Student: The target is nucleotidyltransferase domain protein (PXO1-24) from Eubacteriales: MDLQIRSELDMISKTIADTVSVNTIYLFGSYAYGQPHRDSDFDLYVIIPDDSMRPLEAMQTIGHALYHVKKRPADILVGTQSNFEQRKTLPTIERTIFRNGVILYGDQQPVQAMA

The starting nanobody, numbered sequentially like the target, is: EVQLVESGGRLVRTGGSLRLSCAASGRSFIIGLMGWFRQAPGKEREVVAAINEFSGSTWHADFVKGRFTISRDNAKNTVYLQMNSLKPEDTAVYYCAASTNAQLTVDSAYWGQGTQVTVSS

The predicted pose of the binder on its target:
Amino acid sequence: MDLQIRSELDMISKTIADTVSVNTIYLFGSYAYGQPHRDSDFDLYVIIPDDSMRPLEAMQTIGHALYHVKKRPADILVGTQSNFEQRKTLPTIERTIFRNGVILYGDQQPVQAMA
Amino acid sequence: EVQLVESGGRLVRTGGSLRLSCAASGRSFIIGLMGWFRQAPGKEREVVAAINEFSGSTWHADFVKGRFTISRDNAKNTVYLQMNSLKPEDTAVYYCAASTNAQLTVDSAYWGQGTQVTVSS
């Protein structure tokens, strides 16, 4: 049921935002735009402010913080705001996430009107 | 599959107020965005407002800014559009829309049946 998944994602998002400085958290992969199984891992992309922290350090810090919180594997990617802005316009995972991911934390982007 | 049911559209006078409701149901794991589109006779369907179902962040089109407000309830299965200071140009069929991701577009949206709003002089 979606209530359990929602509760897990809310707890993960809160933990991440309490642990490092965060601009946006995206859910991507099967739970966002695929067909997840009961055992499917969460895939999260965390956008941090420029000059706040090195992405590798943030990823390790978040992974440590989530160890006691998460009830399933969660794959965490981290990028800076400027790096995400550049890469979302290129054929990258960031573009796929920008177009198709679910924002769990941060400001909502304007939606595209009917073509 | 997500099912959306709009309600609340009716005839109101210029300057009046109206609240639209949209209830979402179905077996989707994730609904990321919900929102409202409208379509006036002879015109293209246009986005009015959107809300992120996780963060609660909202967006409103410039032509309704200050007059319309999107919101959701604490159960997070119903969204509302509060429409104030209504004008004849707001006359349209209003559609609830939902997306399982962070984009609310025609190709990625689930649609309600629409509810007619008519604003008289």

Tutor: All structures and binding outcomes here are computed, not measured.

Student: Binder Thr105 only grazes target Gln112. Does Thr105→Ala enhance binding?

Tutor: No, predicted binding is diminished, so the starting design remains our template, the best design so far. No reliable pose emerges, and so faint a contact hardly explains the loss.

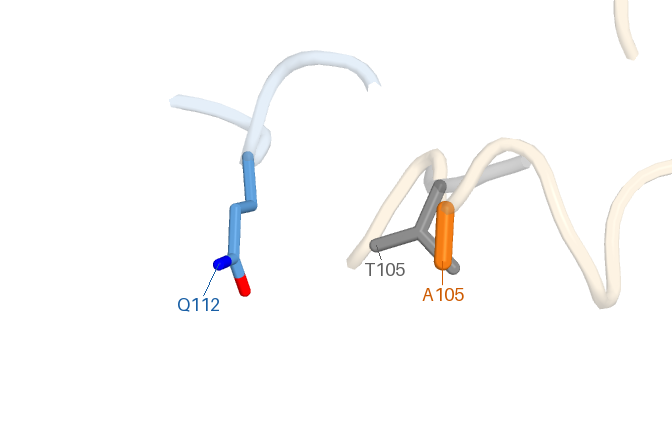
Thr105→Ala is overlaid on the template's pose near target Gln112, with the old side chain gray, the new orange and target residues blue. Each close-up shows one of several predicted models, with close polar atoms joined by dashes; a bond that most other predictions lack is treated as absent in the text.

Student: Binder Asn52 hydrogen-bonds to the backbone of target Ile103. Is Asn52→Trp a gain, a loss or neutral?

Tutor: A predicted loss, with the binder's placement uncertain. A bulky indole probably cannot reproduce the small amide's bond to this target strand.

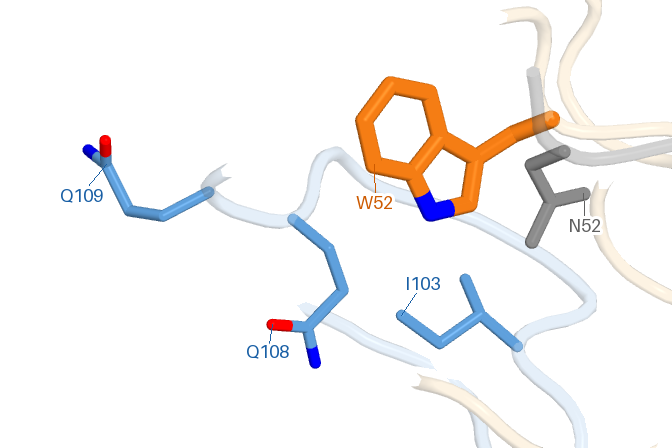
Asn52→Trp is shown with target Ile103, Gln108 and Gln109.

Student: Asn52→Tyr/Trp59→Val changes that asparagine and a CDR2 tryptophan resting on target Pro110. Does the binder attach better?

Tutor: No, it is predicted to attach less well, without a settled pose. Losing either the hydrogen bond or the ring against proline could be responsible.

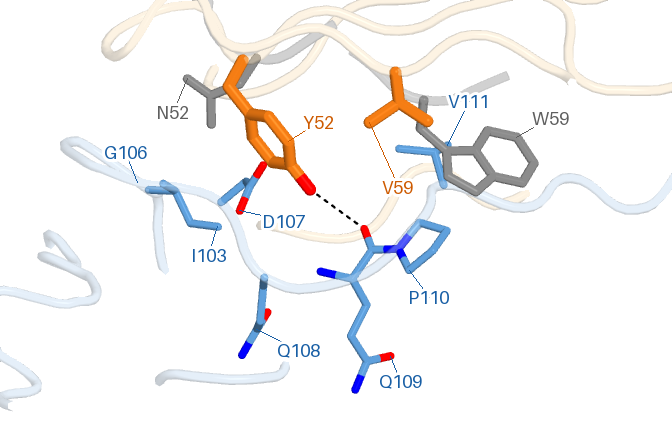
Asn52→Tyr/Trp59→Val is shown with target Ile103 and Gly106 through Val111.

Student: Binder Ser28 brushes target Asp2, and binder Gln103 lies against target Arg99. Does Ser28→Asp/Gln103→Arg weaken binding?

Tutor: No, predicted binding looks unaffected, and the template stays. The aspartate finds no lasting partner, while the arginine only skims target Phe98, Arg99 and Gln112, apparently adding little.

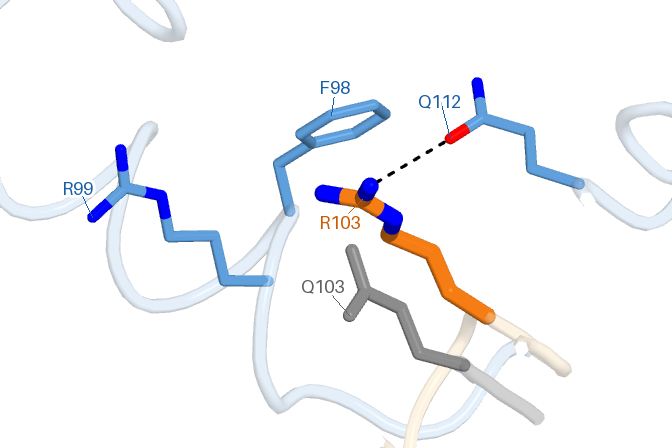
Gln103→Arg appears beside target Phe98, Arg99 and Gln112.

Student: Binder Phe54, in CDR2, nestles against target Arg6, Leu9, Val102 and Leu104. Is Phe54→Glu an upgrade?

Tutor: No, it is a large predicted downgrade, with no dependable pose. Despite the nearby arginine, this patch is mostly hydrophobic, so burying a carboxylate there is probably costly.

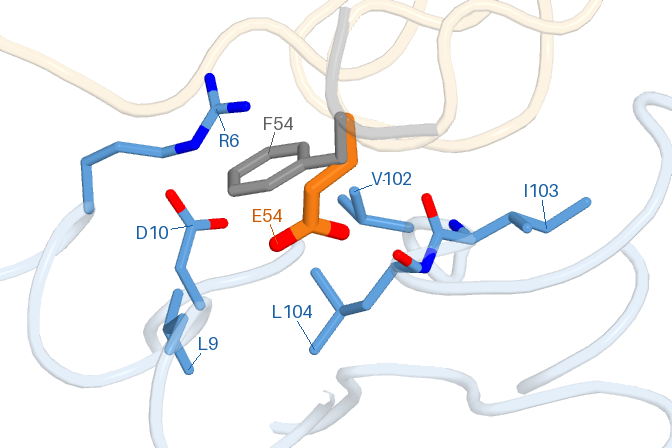
Phe54→Glu is overlaid on the template's pose near target Arg6, Leu9, Val102 and Leu104.

Student: In the binder's CDR3, Gln103 meets target Arg99, while Leu104 grazes target Val111 and Gln112. Weaker or stronger with Gln103→Glu/Leu104→Val?

Tutor: Weaker, by prediction. Glutamate might seem a natural partner for arginine, but the pose is too uncertain to show a salt bridge or explain which mutation hurts.

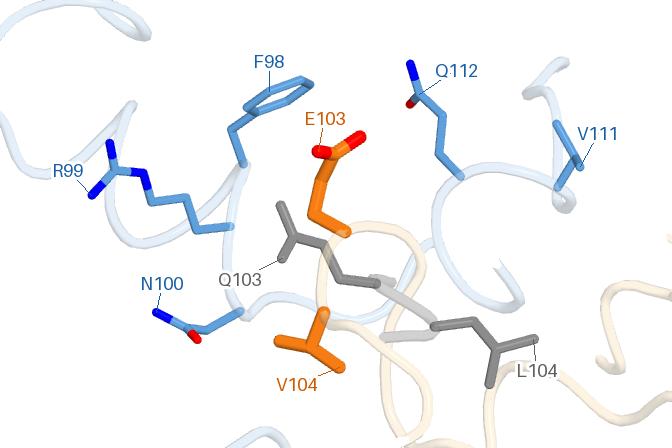
Gln103→Glu/Leu104→Val is shown with target Arg99, Val111 and Gln112.

Student: The backbone of binder Glu53 hydrogen-bonds to target Arg6, and binder Val106 touches target Met114. Does Glu53→Gly/Val106→Thr enhance binding?

Tutor: No, computed binding is diminished, and the placement is unclear. Glycine may loosen CDR2, or polar threonine may suit methionine less well.

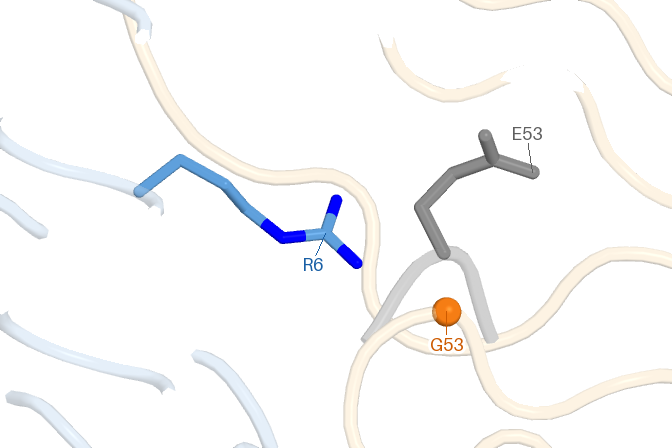
Glu53→Gly appears beside target Arg6.

Student: How would you label Asn52→Asp, at the hydrogen bond to target Ile103: gain, loss or neutral?

Tutor: A large predicted loss, with no trustworthy pose. Aspartate keeps the size but adds charge and cannot donate a hydrogen bond. Together with the tryptophan result, this suggests that both size and amide chemistry matter.

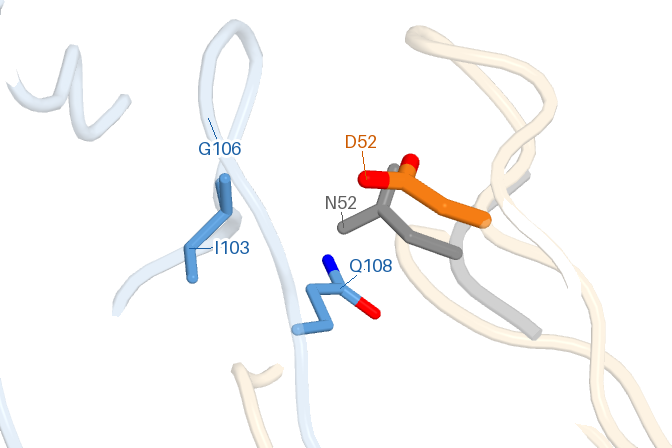
Asn52→Asp is shown with target Ile103, Gly106 and Gln108.

Student: Binder Ser57, in CDR2, hydrogen-bonds to the backbone of target Gly106. Does the binder attach better after Ser57→Arg?

Tutor: No, it is expected to attach far less well. Its position is unresolved, but arginine may be too long for such a close approach to the backbone.

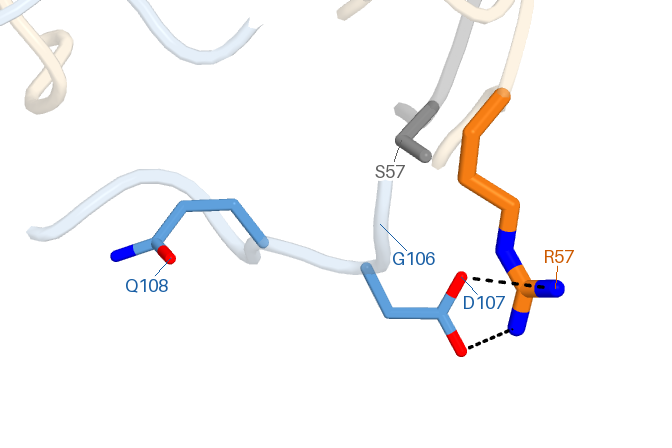
Ser57→Arg appears beside target Gly106, Asp107 and Gln108.

Student: Asn52→His/Phe54→Val alters the residues holding target Ile103 and the hydrophobic patch. Does it weaken binding?

Tutor: Yes, predicted binding falls sharply, leaving no clear pose. Histidine may misalign the hydrogen bond and valine may underfill the patch, though their effects cannot be separated.

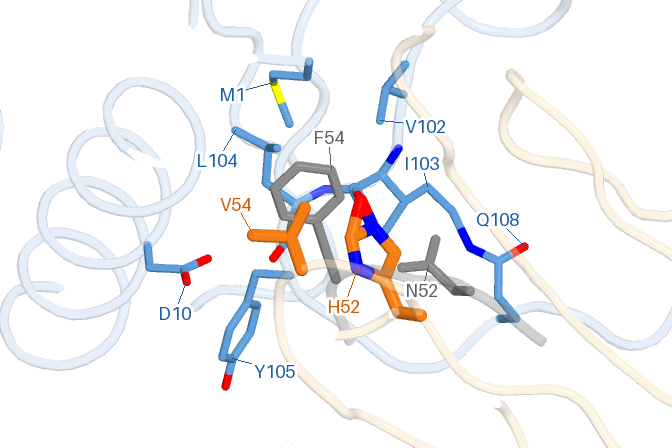
Asn52→His/Phe54→Val is shown with target Val102, Ile103 and Leu104.

Student: Phe54→Ala/Ser57→Thr replaces the ring on that patch and the serine bonded to target Gly106. Is it an upgrade?

Tutor: No, it is a steep predicted downgrade, without a reliable placement. Losing the ring is a plausible cause, although threonine's branching could contribute.

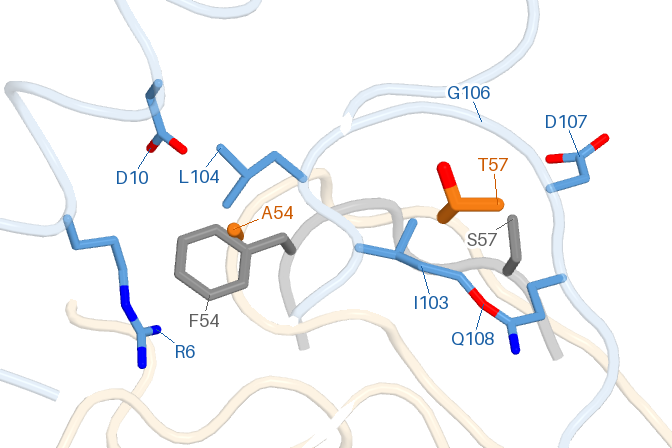
Phe54→Ala/Ser57→Thr is shown with target Arg6, Leu104 and Gly106.

Student: Binder Ala102 shares a backbone hydrogen bond with target Gly101 and leans on target Ile103, while binder Ser57 bonds to target Gly106. Weaker or stronger with Ser57→Asn/Ala102→Pro?

Tutor: Stronger in the prediction, so this design becomes the template. Binder Asn57 bonds to the backbones of target Gly106 and Gln108 and rests on target Asp107. Binder Pro102 gives up the backbone bond but fits against target Tyr26, Phe98 through Gly101, and Ile103.

Elsewhere, binder Ile30 and Gln103 gain bonds to the backbones of target Tyr31 and Gln109, respectively. Binder Ala50 reaches target Pro110, while binder Asn101 eases off target Asn100. The longer polar side chain may span the target loop better, and proline may stiffen CDR3, but neither earns the credit alone.

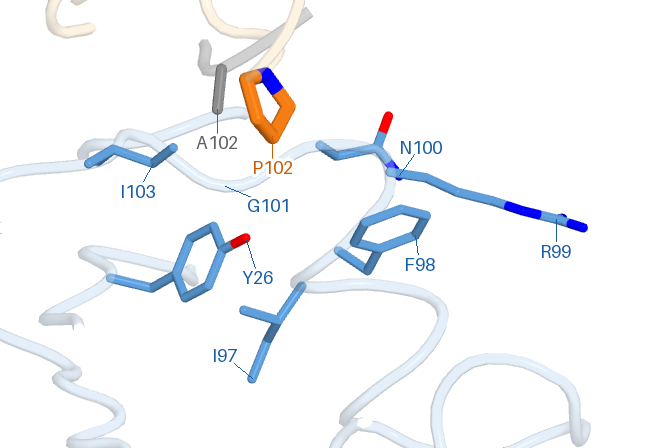
Ala102→Pro is shown with target Tyr26, Ile97 through Gly101, and Ile103.

Student: Binder Gly26, in CDR1, has no persistent target contact. Does Gly26→Pro enhance binding?

Tutor: No, predicted binding is essentially unaltered, so the template keeps glycine. Proline just brushes target Met1, probably too peripheral a contact to matter.

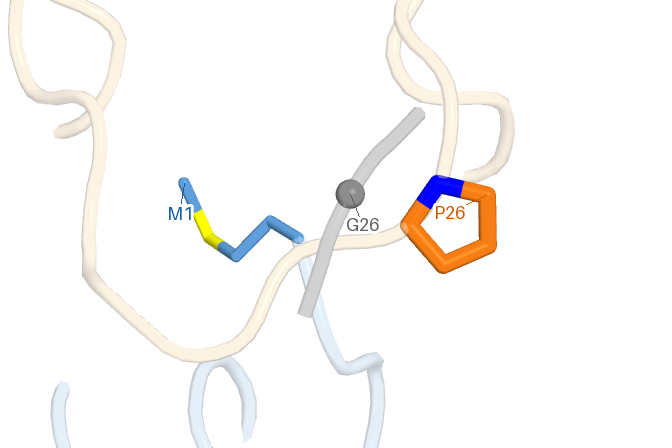
Gly26→Pro appears near target Met1, with the old binder overlaid on the new pose.

Student: Binder Phe29 now lightly touches target Ser30, Tyr31, Ala32 and Gly34, and binder Gly32 grazes target Val102. Is Phe29→Met/Gly32→Phe a gain, a loss or neutral?

Tutor: A large predicted loss, with no convincing pose. Those light contacts explain little. A ring replacing glycine might crowd CDR1, or the original phenylalanine might support the loop's shape.

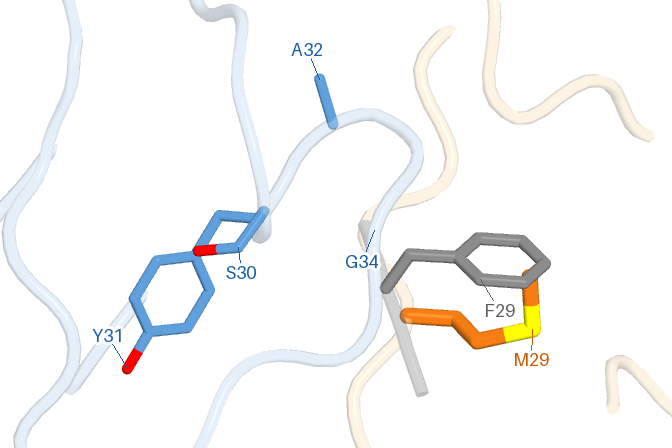
Phe29→Met is overlaid on the template's pose near target Ser30, Tyr31, Ala32 and Gly34.

Student: Binder Leu33, also in CDR1, sits against target Pro110. Does the binder attach better after Leu33→Val?

Tutor: Yes, it is predicted to attach better, and the mutation joins the template. Valine meets the same proline, so the contacts do not explain the gain. The shorter side chain may simply fit more comfortably.

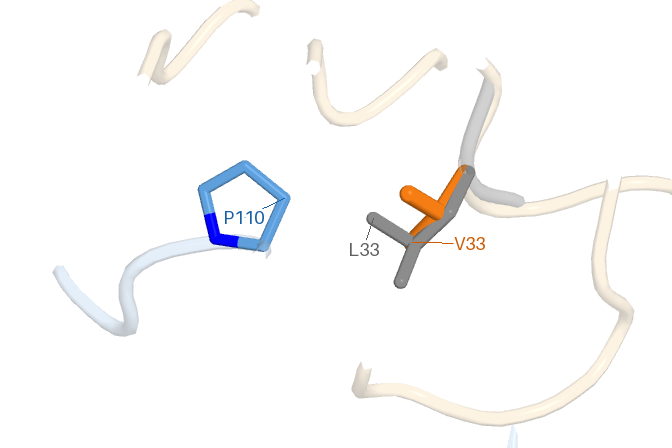
Leu33→Val appears beside target Pro110.

Student: Binder Asn101 skims target Arg99 through Gly101. Binder Gln103 bonds to the backbones of target Gln109 and Gln112 and lies against the latter. Does Asn101→Gly/Gln103→Arg weaken binding?

Tutor: No, it strengthens predicted binding, and both mutations enter the template. Binder Arg103 bonds to the backbone of target Phe98 and lies along target Pro110 and Gln112, while the new glycine only grazes target Asn100 and Gly101. Binder Ile30 loses its bond to target Tyr31, and binder Pro102 leaves target Tyr26.

The same arginine brings no predicted gain alongside Ser28→Asp in the starting design, so any benefit may depend on its neighbours, or the glycine may be responsible.

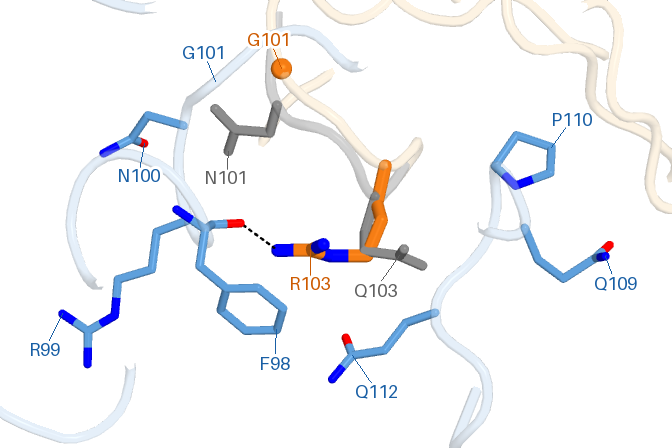
Asn101→Gly/Gln103→Arg is shown with target Phe98 through Gly101, Pro110 and Gln112.

Student: Binder Ser28 now lacks a steady partner on the target. Is Ser28→Arg an upgrade?

Tutor: Yes, it is a predicted upgrade and gives the new template. Arginine hydrogen-bonds to the backbone of target Ala32. Next door, binder Phe29 gains a backbone bond with target Asp2 and settles against that residue and target Ile5. Arginine's reach, which serine and aspartate lack, may help seat CDR1.

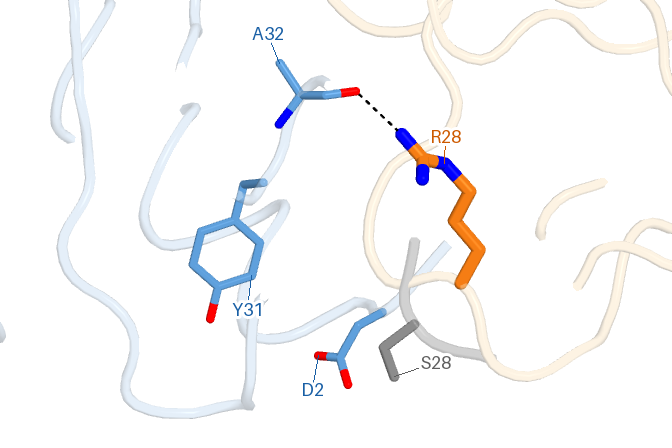
Ser28→Arg appears beside target Asp2, Tyr31 and Ala32.

Student: Binder Ile31 and Phe54 both contact target Met1, and the ring still covers target Arg6, Leu9, Val102 and Leu104. Weaker or stronger with Ile31→Thr/Phe54→Met?

Tutor: Weaker, as modelled, so the template stands. Threonine scarcely reaches target Met1. The new methionine bonds through its backbone to target Arg6 and keeps most of the patch, but misses target Val102. Binder Phe29 loses target Ile5, and binder Ile30 shifts from target Tyr31 to target Ile5 and Leu9. Either mutation could be disturbing the hydrophobic fit.

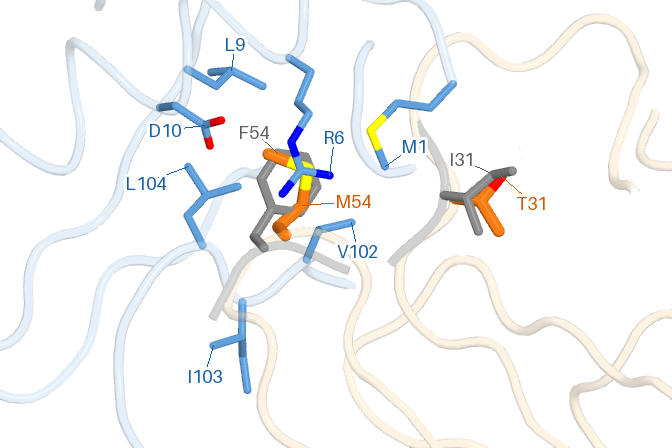
Ile31→Thr/Phe54→Met is shown with target Met1, Arg6, Leu9, Val102 and Leu104.

Student: Which design is best overall?

Tutor: The one carrying Ser28→Arg/Leu33→Val/Ser57→Asn/Asn101→Gly/Ala102→Pro/Gln103→Arg. It is predicted to bind far better than the start, with a confidently modelled interface. Its sequence is: EVQLVESGGRLVRTGGSLRLSCAASGRRFIIGVMGWFRQAPGKEREVVAAINEFSGNTWHADFVKGRFTISRDNAKNTVYLQMNSLKPEDTAVYYCAASTGPRLTVDSAYWGQGTQVTVSS

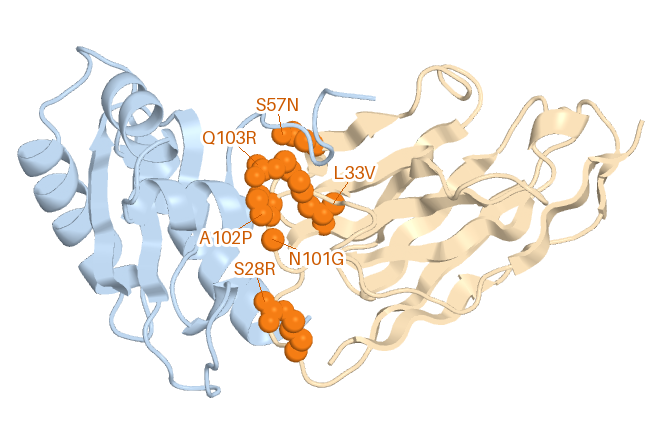
The final complex shows the target in pale blue and the binder in pale orange, with mutated side chains as orange spheres.

Student: What does this target want from a binder?

Tutor: The predictions favor a hydrophobic anchor combined with hydrogen bonds to the target's backbone. In the binder's CDR2, that means aromatic Phe54 on the patch around target Leu9, Val102 and Leu104, with the compact neutral amides Asn52 and Asn57 bonding to the adjoining target strand and loop.

In the binder's CDR1, they favor long Arg28 reaching target Ala32, followed by hydrophobic Phe29, Ile30 and Ile31. Binder Val33, Ala50 and Trp59 give target Pro110 a nonpolar surface. In the binder's CDR3, small Gly101, rigid Pro102 and far-reaching Arg103 are favored together, though none is tested alone.

They argue against negative charge at binder positions 52 and 54, bulky side chains at 52 and 57, and alanine at 105. Every design that gives up the binder's Phe54 ring is also predicted to bind more weakly.